# Substitutions in a minibinder against a response regulator

The target is a response regulator transcription factor from a Paceibacterota bacterium, possibly a single domain of it: MKKIMIIEDDKELQEMYKINFELAGYKVFQEMDGLEGISTIVDKKPDVILLDINMPNMDGFEFLKVMKNNTSINIPVIVCSDMSDKKTYDKSIEAGAISFLLKVDYSGKELVEKVDRIIKGIDL

The starting design is a minibinder of 81 residues: SKELLKLFYANAQKVLDEVANNPGITFDQTFERVFSLAIQQVDEDFTEEEIAAEKEHMYRIFQFMYGDNFPETLAERRAAQ

The predicted pose of the binder on its target:
Amino acid sequence: MKKIMIIEDDKELQEMYKINFELAGYKVFQEMDGLEGISTIVDKKPDVILLDINMPNMDGFEFLKVMKNNTSINIPVIVCSDMSDKKTYDKSIEAGAISFLLKVDYSGKELVEKVDRIIKGIDL
Amino acid sequence: SKELLKLFYANAQKVLDEVANNPGITFDQTFERVFSLAIQQVDEDFTEEEIAAEKEHMYRIFQFMYGDNFPETLAERRAAQ
């Protein structure tokens, strides 16, 4: 059973993501900010992280830096963002995200399929 | 505690900036200072057992964030100042 952690402060998006990933057989962990995400990673060790950039407390770029600097755990991080500008994309990849997805481009089912292909090494 | 975690992170930023200019402080000493400040600031009543449990959990988080690259973390903080 694959384990996904979703770090997103929008409760309605979190609910939609949970439903779609659970239907696809994932165990879902949900956190409202990056700092809570770190606390959960220490305990639960997810297989993949879906990360929103704009969050309270610890923003997504700070979260990515923490993940990049940790040499003990190599968990792929996929950014899923409302922001389409090149600077946000470049910063996310430079900070260690394996992929950058625009929220507008994916329905819940399409997002699950894209994430699954990314972690299998088929897509970017 | 969610409030303690927030205070822990906030104090970590301040203390890391402080110790970056004072080489010789260890990783463990840095953690102890961060945790001590956070527990003093939190508006919650903890038993001694709860404090110990929170401290162990916060230490694992601190190790996760900074344990593998502590000298590099301090160097980055110095460069940013």

The site centres on two helical stretches of the target. One carries L35, E36, I38, S39, V42 and D43, and the other carries K65, V66 and N69. Loops add D33, N57, M58, N70 and I73. The binder meets this mix of nonpolar and polar groups mainly through its helices 1 and 3.

All structures and effects described here come from computation, not from experiment. Each mutant is made from the best design so far and compared with it.

## T30V

Binder T30, in helix 2, makes no lasting contact with the target. Predicted binding is essentially unaffected by T30V. Valine makes no lasting contact either, which probably explains why trading a hydroxyl for a methyl matters so little. The starting design is kept.

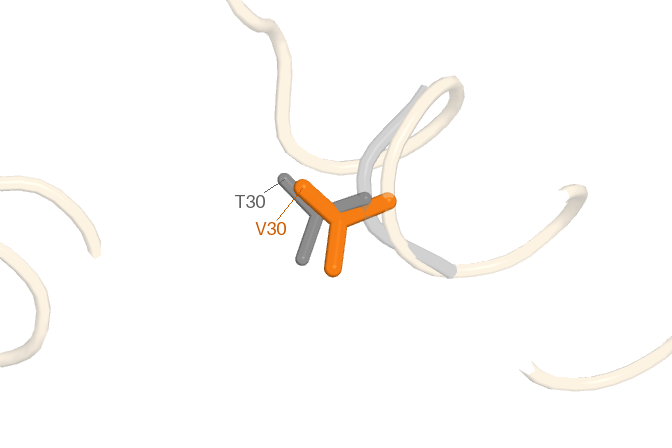
T30V, with the old side chain gray and the new one orange; target residues, blue in close-ups, are too distant to appear here. Here and below, any dashes link polar atoms that lie close in one sampled model; only those that persist from model to model count as bonds in the text.

## D68S+E76W

Binder D68, in a loop, hydrogen bonds to the backbone and side chain of target T71, while binder E76, in helix 4, forms a salt bridge with target K65. The pair of substitutions is predicted to harm binding.

Serine keeps only the backbone bond, and tryptophan finds no stable partner. Losing either carboxylate could be responsible, and neither substitution is kept.

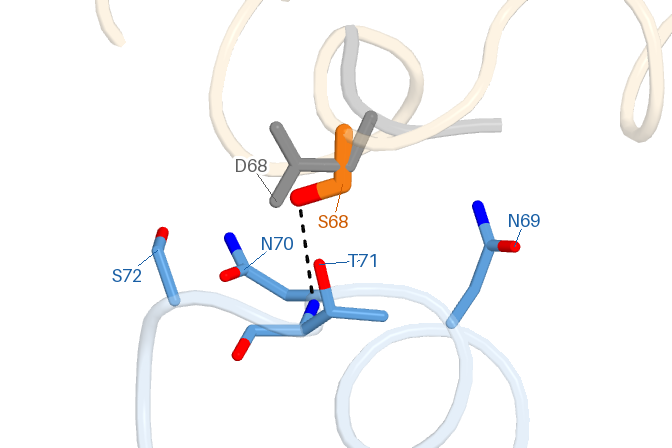
D68S beside target N69, N70, T71 and S72.

## Y9Q+F64V

Binder Y9, in helix 1, rests against target L35 and M58. Binder F64, in helix 3, covers a largely nonpolar patch of target I38, I41, V42, V66, M67, N70 and I73. The computed result is weaker binding, so the mutant is dropped.

Glutamine loses target M58. Valine retains the backbone hydrogen bond to target N70 but packs against only I38 and I73. Less buried nonpolar surface is a likely cause.

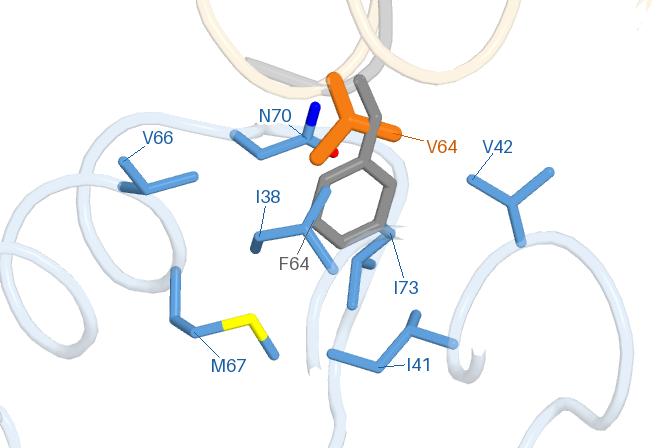
F64V among target I38, I41, V42, V66, M67, N70 and I73.

## N69Y

The binder's loop residue N69 just grazes the target's own N69. With N69Y, affinity is expected to decrease, and asparagine stays.

Tyrosine is no more engaged than asparagine was. Elsewhere, binder R77 gains hydrogen bonds to target N70 and S72, while binder E76 loses its salt bridge. These mixed changes do not clearly explain the result.

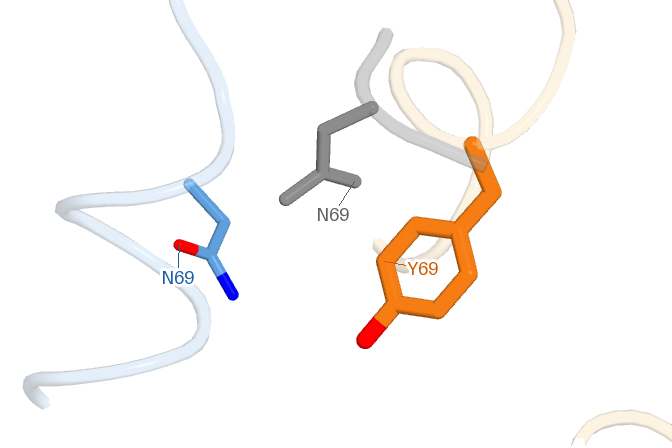
Binder N69Y next to target N69.

## K6H+F64L

Binder K6, in helix 1, only brushes target L35 and N57, while binder F64 spans the nonpolar patch. The model suggests that this mutant has higher affinity, and it becomes the best design so far.

Histidine hydrogen bonds to target D33 and lies against L35, E36 and N57. Leucine covers less of the patch, keeping target I38 and I73 and the backbone bond to N70. Binder L5 also gains contact with target S39, and binder I61 with target V42. Closer seating of helix 1 is a plausible reason, though neither substitution can be credited alone.

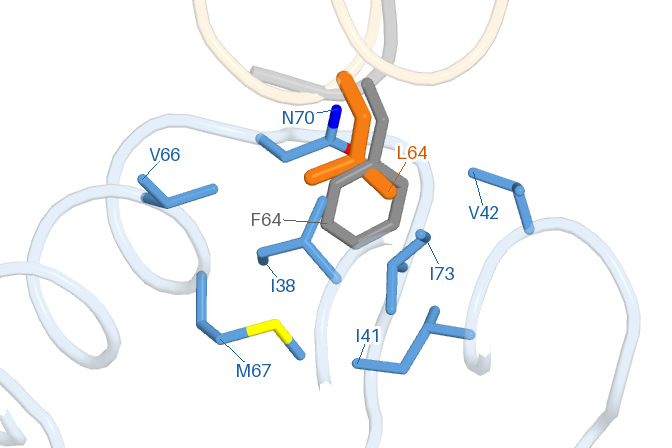
F64L with target I38, V42, V66, N70 and I73 around it.

## I61V

Binder I61, in helix 3, sits against target S39 and V42. Predicted binding is enhanced by I61V, which is carried forward.

Valine touches the same residues, so the contacts do not explain the gain. It keeps isoleucine's branched shape with one carbon fewer, and may fit more easily where the helices come close.

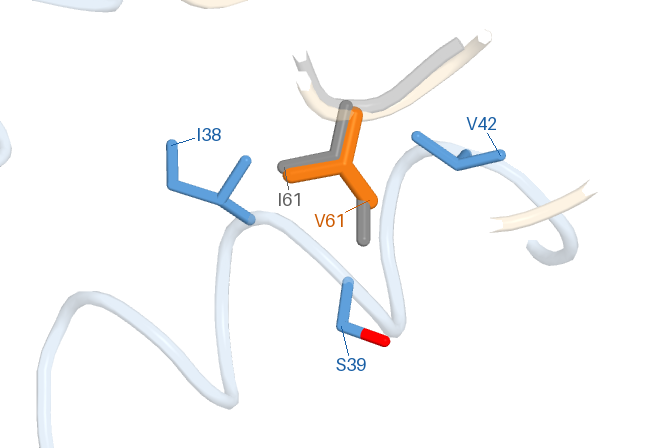
I61V facing target I38, S39 and V42.

## N22D+M65I+D68N+P71L

Binder M65, in helix 3, touches target V66, and binder D68 bonds to target T71. Binder N22, in a loop, and P71, in helix 4, have no regular partner on the target. The combination is predicted to benefit binding, and all four substitutions are adopted.

Isoleucine reaches target M58 as well as V66. Binder N68 bonds to target N70 and the backbone of target N69 instead of T71, while binder D22 and L71 stay off the interface. Binder H57 gains a bond to the backbone of target S39, although binder R60 loses one to the backbone of target V42 and binder E76 loses its salt bridge. The new packing and bonding probably outweigh these losses.

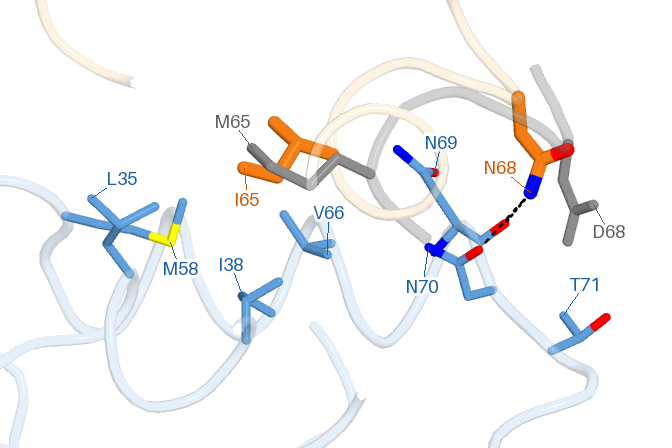
M65I and D68N near target M58, V66, N69, N70 and T71.

## Y9G+K14R+Q63R+L64M

In binder helix 1, Y9 contacts target L35 and M58, and K14 has no steady partner. In helix 3, Q63 skims target N70, and L64 meets target I38, N70 and I73. Computed binding is about unaltered, and the mutant is not adopted.

Glycine gives up most of tyrosine's contact, neither arginine engages the target, and binder H6 and N68 lose some interactions. Methionine extends to target I41 and V66, so gains and losses may cancel.

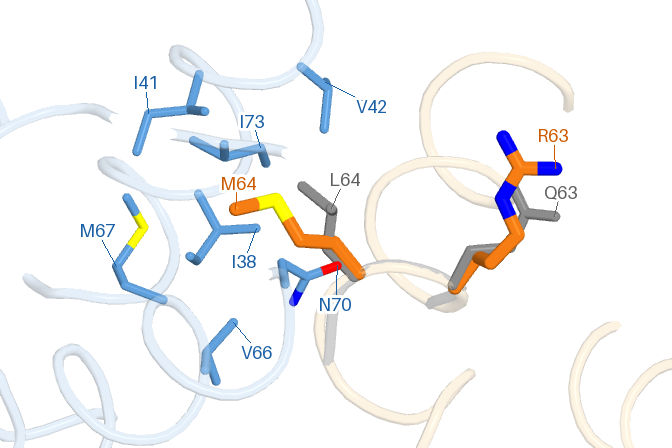
L64M and Q63R with target I38, I41, V66, N70 and I73.

## H6K+V61M

Binder H6 now hydrogen bonds to target D33 and N57, and binder V61 rests on target S39. With these substitutions, predicted affinity falls, so both are discarded.

Lysine loses the hydrogen bonds and hardly meets the target. Methionine spreads onto target L35 and I38, while binder L64 loses target I73. The missing bonds, crowding by the longer methionine, or both could account for the decline.

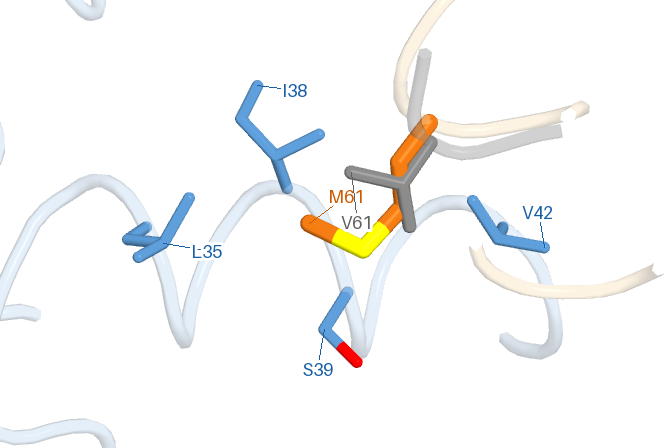
V61M opposite target L35, I38, S39 and V42.

## K2G+L5F+V61Y+L64Y

In binder helix 1, K2 forms a salt bridge with target E36, and L5 lies on target L35, E36 and S39. Binder V61 and L64 face target S39 and the nonpolar patch, respectively. The model puts affinity far lower than before, and the mutant is rejected.

No reliable bound arrangement emerges, so new contacts cannot be described. Three added aromatic rings may be too bulky for this interface.

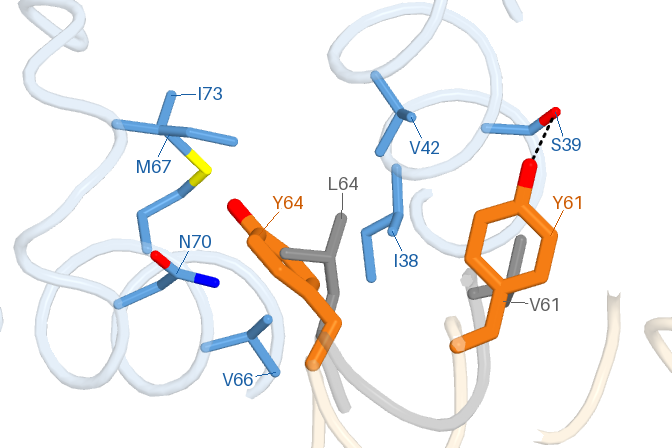
L64Y and V61Y shown with target I38, S39, V42, V66 and I73.

## H6F+H57K+I65V+N68D

Binder H57, in helix 3, hydrogen bonds to target S39 and D43 and leans on V42. Binder H6 bonds to target D33 and N57, binder I65 touches target M58 and V66, and binder N68 bonds to target N69 and N70. Predicted binding is greatly diminished, and nothing is carried forward.

Phenylalanine cannot make histidine's hydrogen bonds, valine loses target M58, and aspartate returns to target T71. Lysine bonds to target S39 and pairs with D43 but lacks the ring's packing. The damage may be spread over several positions.

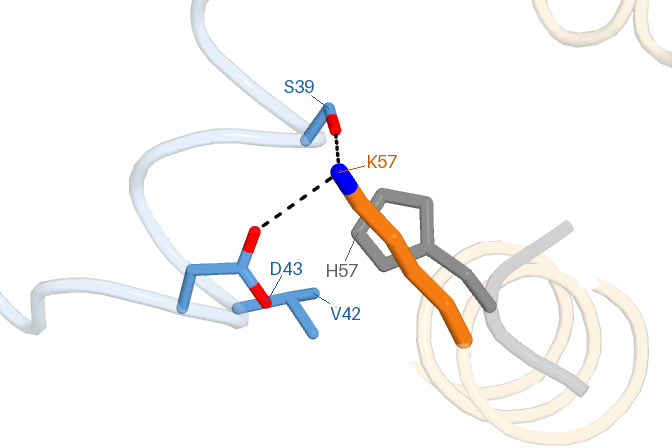
H57K beside target S39, V42 and D43.

## Y9Q

Binder Y9 still lies against target L35 and M58. On its own, Y9Q is predicted to be of little consequence for binding, and tyrosine stays.

Glutamine keeps only target L35, so the ring appears dispensable. This points to F64V as the costly part of Y9Q+F64V, although the surrounding design has since changed.

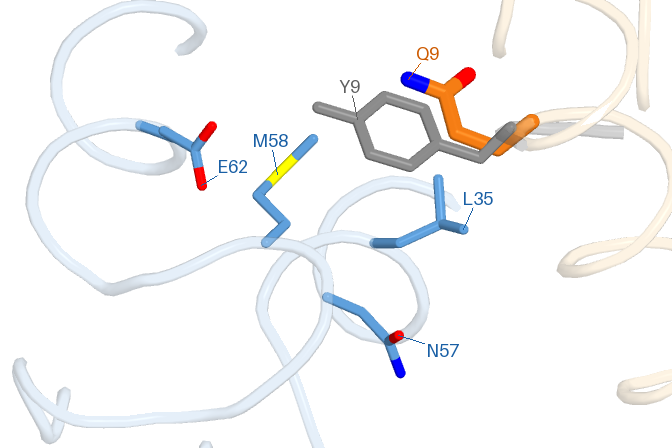
Y9Q near target L35, N57, M58 and E62.

## L5F+H57Y+R60Y+V61L

Binder L5, H57 and V61 all touch target S39, while binder R60, in helix 3, lies on target V42 and forms a salt bridge with D43. The calculation gives much weaker binding, and the mutant is set aside.

Neither tyrosine bonds to target D43, phenylalanine loses target E36, and the new leucine merely grazes target I38. Binder K2 also loses its salt bridge, and binder L64 some packing. Larger side chains may be pushing the helices apart.

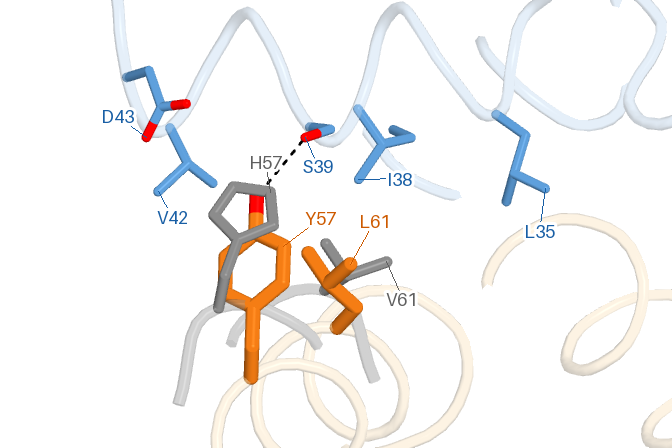
H57Y and V61L along target L35, I38, S39, V42 and D43.

## R60Y+L64M

Binder R60 pairs with target D43, and binder L64 sits on the nonpolar patch. With both replaced, affinity is expected to stay about level, and the best design so far is unchanged.

Tyrosine keeps contact with target V42 without the salt bridge, and methionine adds target I41 and V66. Either the bridge contributes little or the added packing offsets its loss.

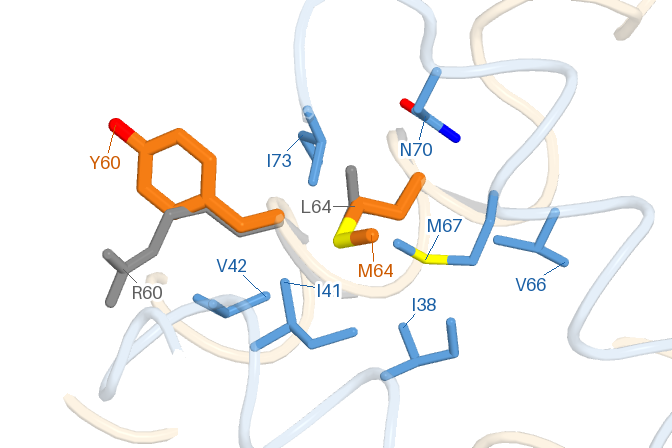
L64M and R60Y with target I38, I41, V42, V66 and I73.

## L5F+R60K+V61I+L64F

Binder L5 touches target L35, E36 and S39, while binder R60, V61 and L64 run from target D43 across S39 to the nonpolar patch. The model suggests far lower affinity, so these substitutions are not kept.

Binder F64 regains its broad packing and I61 still meets target S39, but K60 makes no salt bridge. Binder F5 and K2 lose packing against target E36, and binder H57 loses part of its hold on target S39. Added bulk plausibly disturbs the neighbouring contacts.

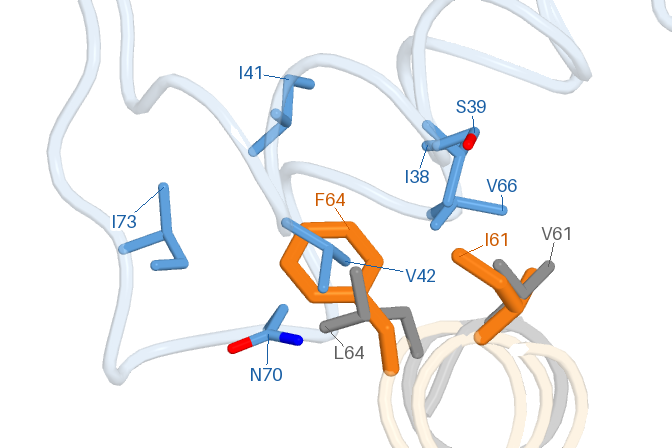
L64F and V61I against target I38, S39, V42, V66 and I73.

## L64M

Binder L64 contacts target I38, N70 and I73, with a backbone hydrogen bond to N70. Modelled binding is practically unaffected by L64M, and leucine is retained.

Methionine keeps that bond and trades packing against target N70 for I41 and V66. The patch seems to accept either aliphatic chain, and touching more residues need not improve a design.

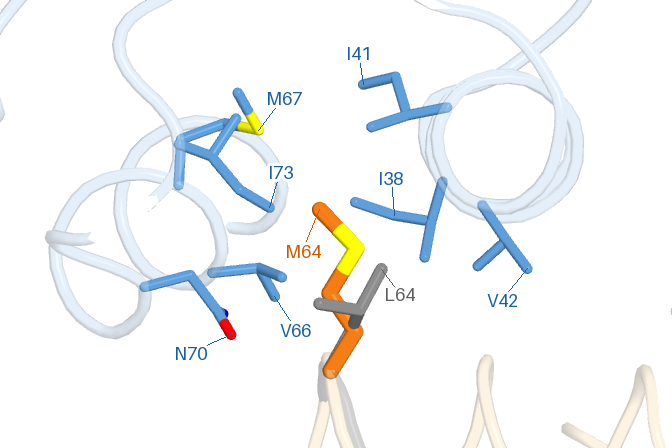
L64M amid target I38, I41, V66, N70 and I73.

## L5S+H6L+R60Q+L64F

Binder L5 and H6 cover target L35 and E36, with the histidine bonded to target D33 and N57. Binder R60 pairs with target D43, and binder L64 occupies the patch. This set is predicted to be very harmful to binding and is dropped.

Serine scarcely reaches target L35, leucine keeps only packing against target N57, and glutamine loses the salt bridge. Phenylalanine again covers the patch widely, which apparently cannot make up for the looser contact elsewhere.

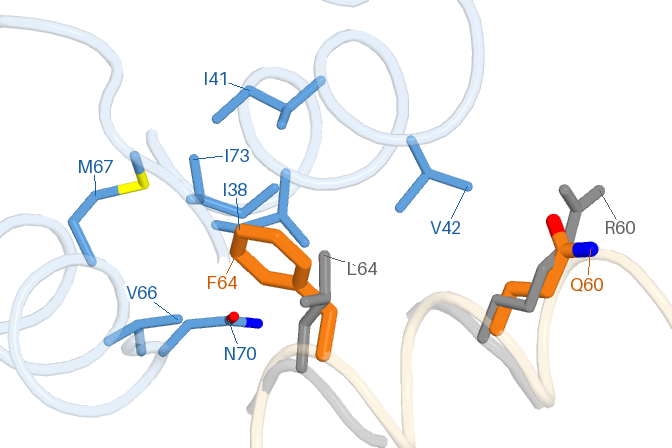
L64F and R60Q near target I38, V42, V66, M67 and I73.

## H57Y

Binder H57 hydrogen bonds to target D43 and to both the backbone and side chain of target S39. Computed binding is weaker with H57Y, so histidine remains.

Tyrosine lies against target S39, V42 and D43 but keeps only the bond to the S39 backbone. Histidine's compact ring probably places its nitrogens where tyrosine's more distant hydroxyl cannot stand in for them.

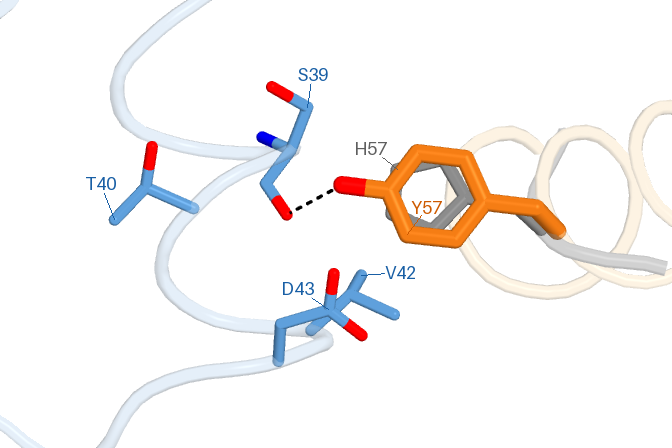
H57Y beside target S39, T40, V42 and D43.

## The final design and what the target wants

The best design overall carries K6H+N22D+I61V+F64L+M65I+D68N+P71L: SKELLHLFYANAQKVLDEVANDPGITFDQTFERVFSLAIQQVDEDFTEEEIAAEKEHMYRVFQLIYGNNFLETLAERRAAQ

It is predicted to bind far better than the starting design, and its interface is modelled with confidence.

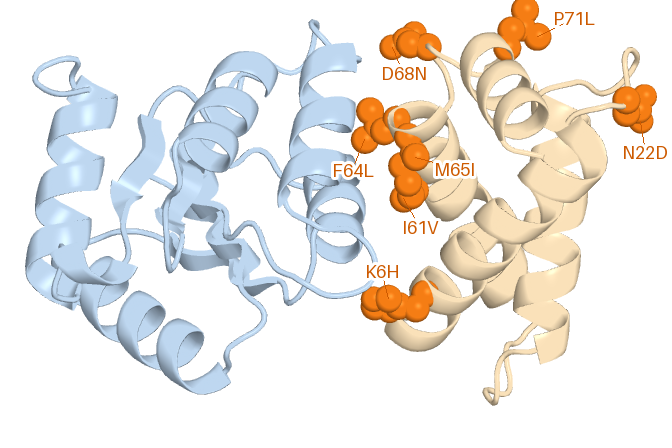
The final complex, with the target pale blue, the binder pale orange and the side chains that differ from the start as orange spheres.

On binder helix 1, the predictions favor histidine at position 6, bonding to target D33 and N57, and leucine at position 5, against target L35, E36 and S39. Every mutant replacing either fares worse, though always alongside other substitutions. Binder K2 complements target E36, and position 9 tolerates glutamine in place of tyrosine.

On binder helix 3, single substitutions give the firmest evidence. The predictions favor histidine over tyrosine at position 57, next to target S39 and D43, and the smaller valine over isoleucine at position 61. Leucine and methionine serve about equally at position 64, on the nonpolar patch. Binder R60 pairs with target D43 but can give way to tyrosine when L64M accompanies it. Isoleucine at binder position 65, against target M58 and V66, and asparagine at loop position 68, bonding to target N69 and N70, are supported only as part of a group.

The predictions argue against giving up either histidine's hydrogen bonds, enlarging position 61, or combining bulky replacements at positions 5, 61 and 64, and probably against shrinking position 64 to valine. They favor modestly sized aliphatic side chains in the middle of the interface, flanked by well-placed hydrogen-bonding groups.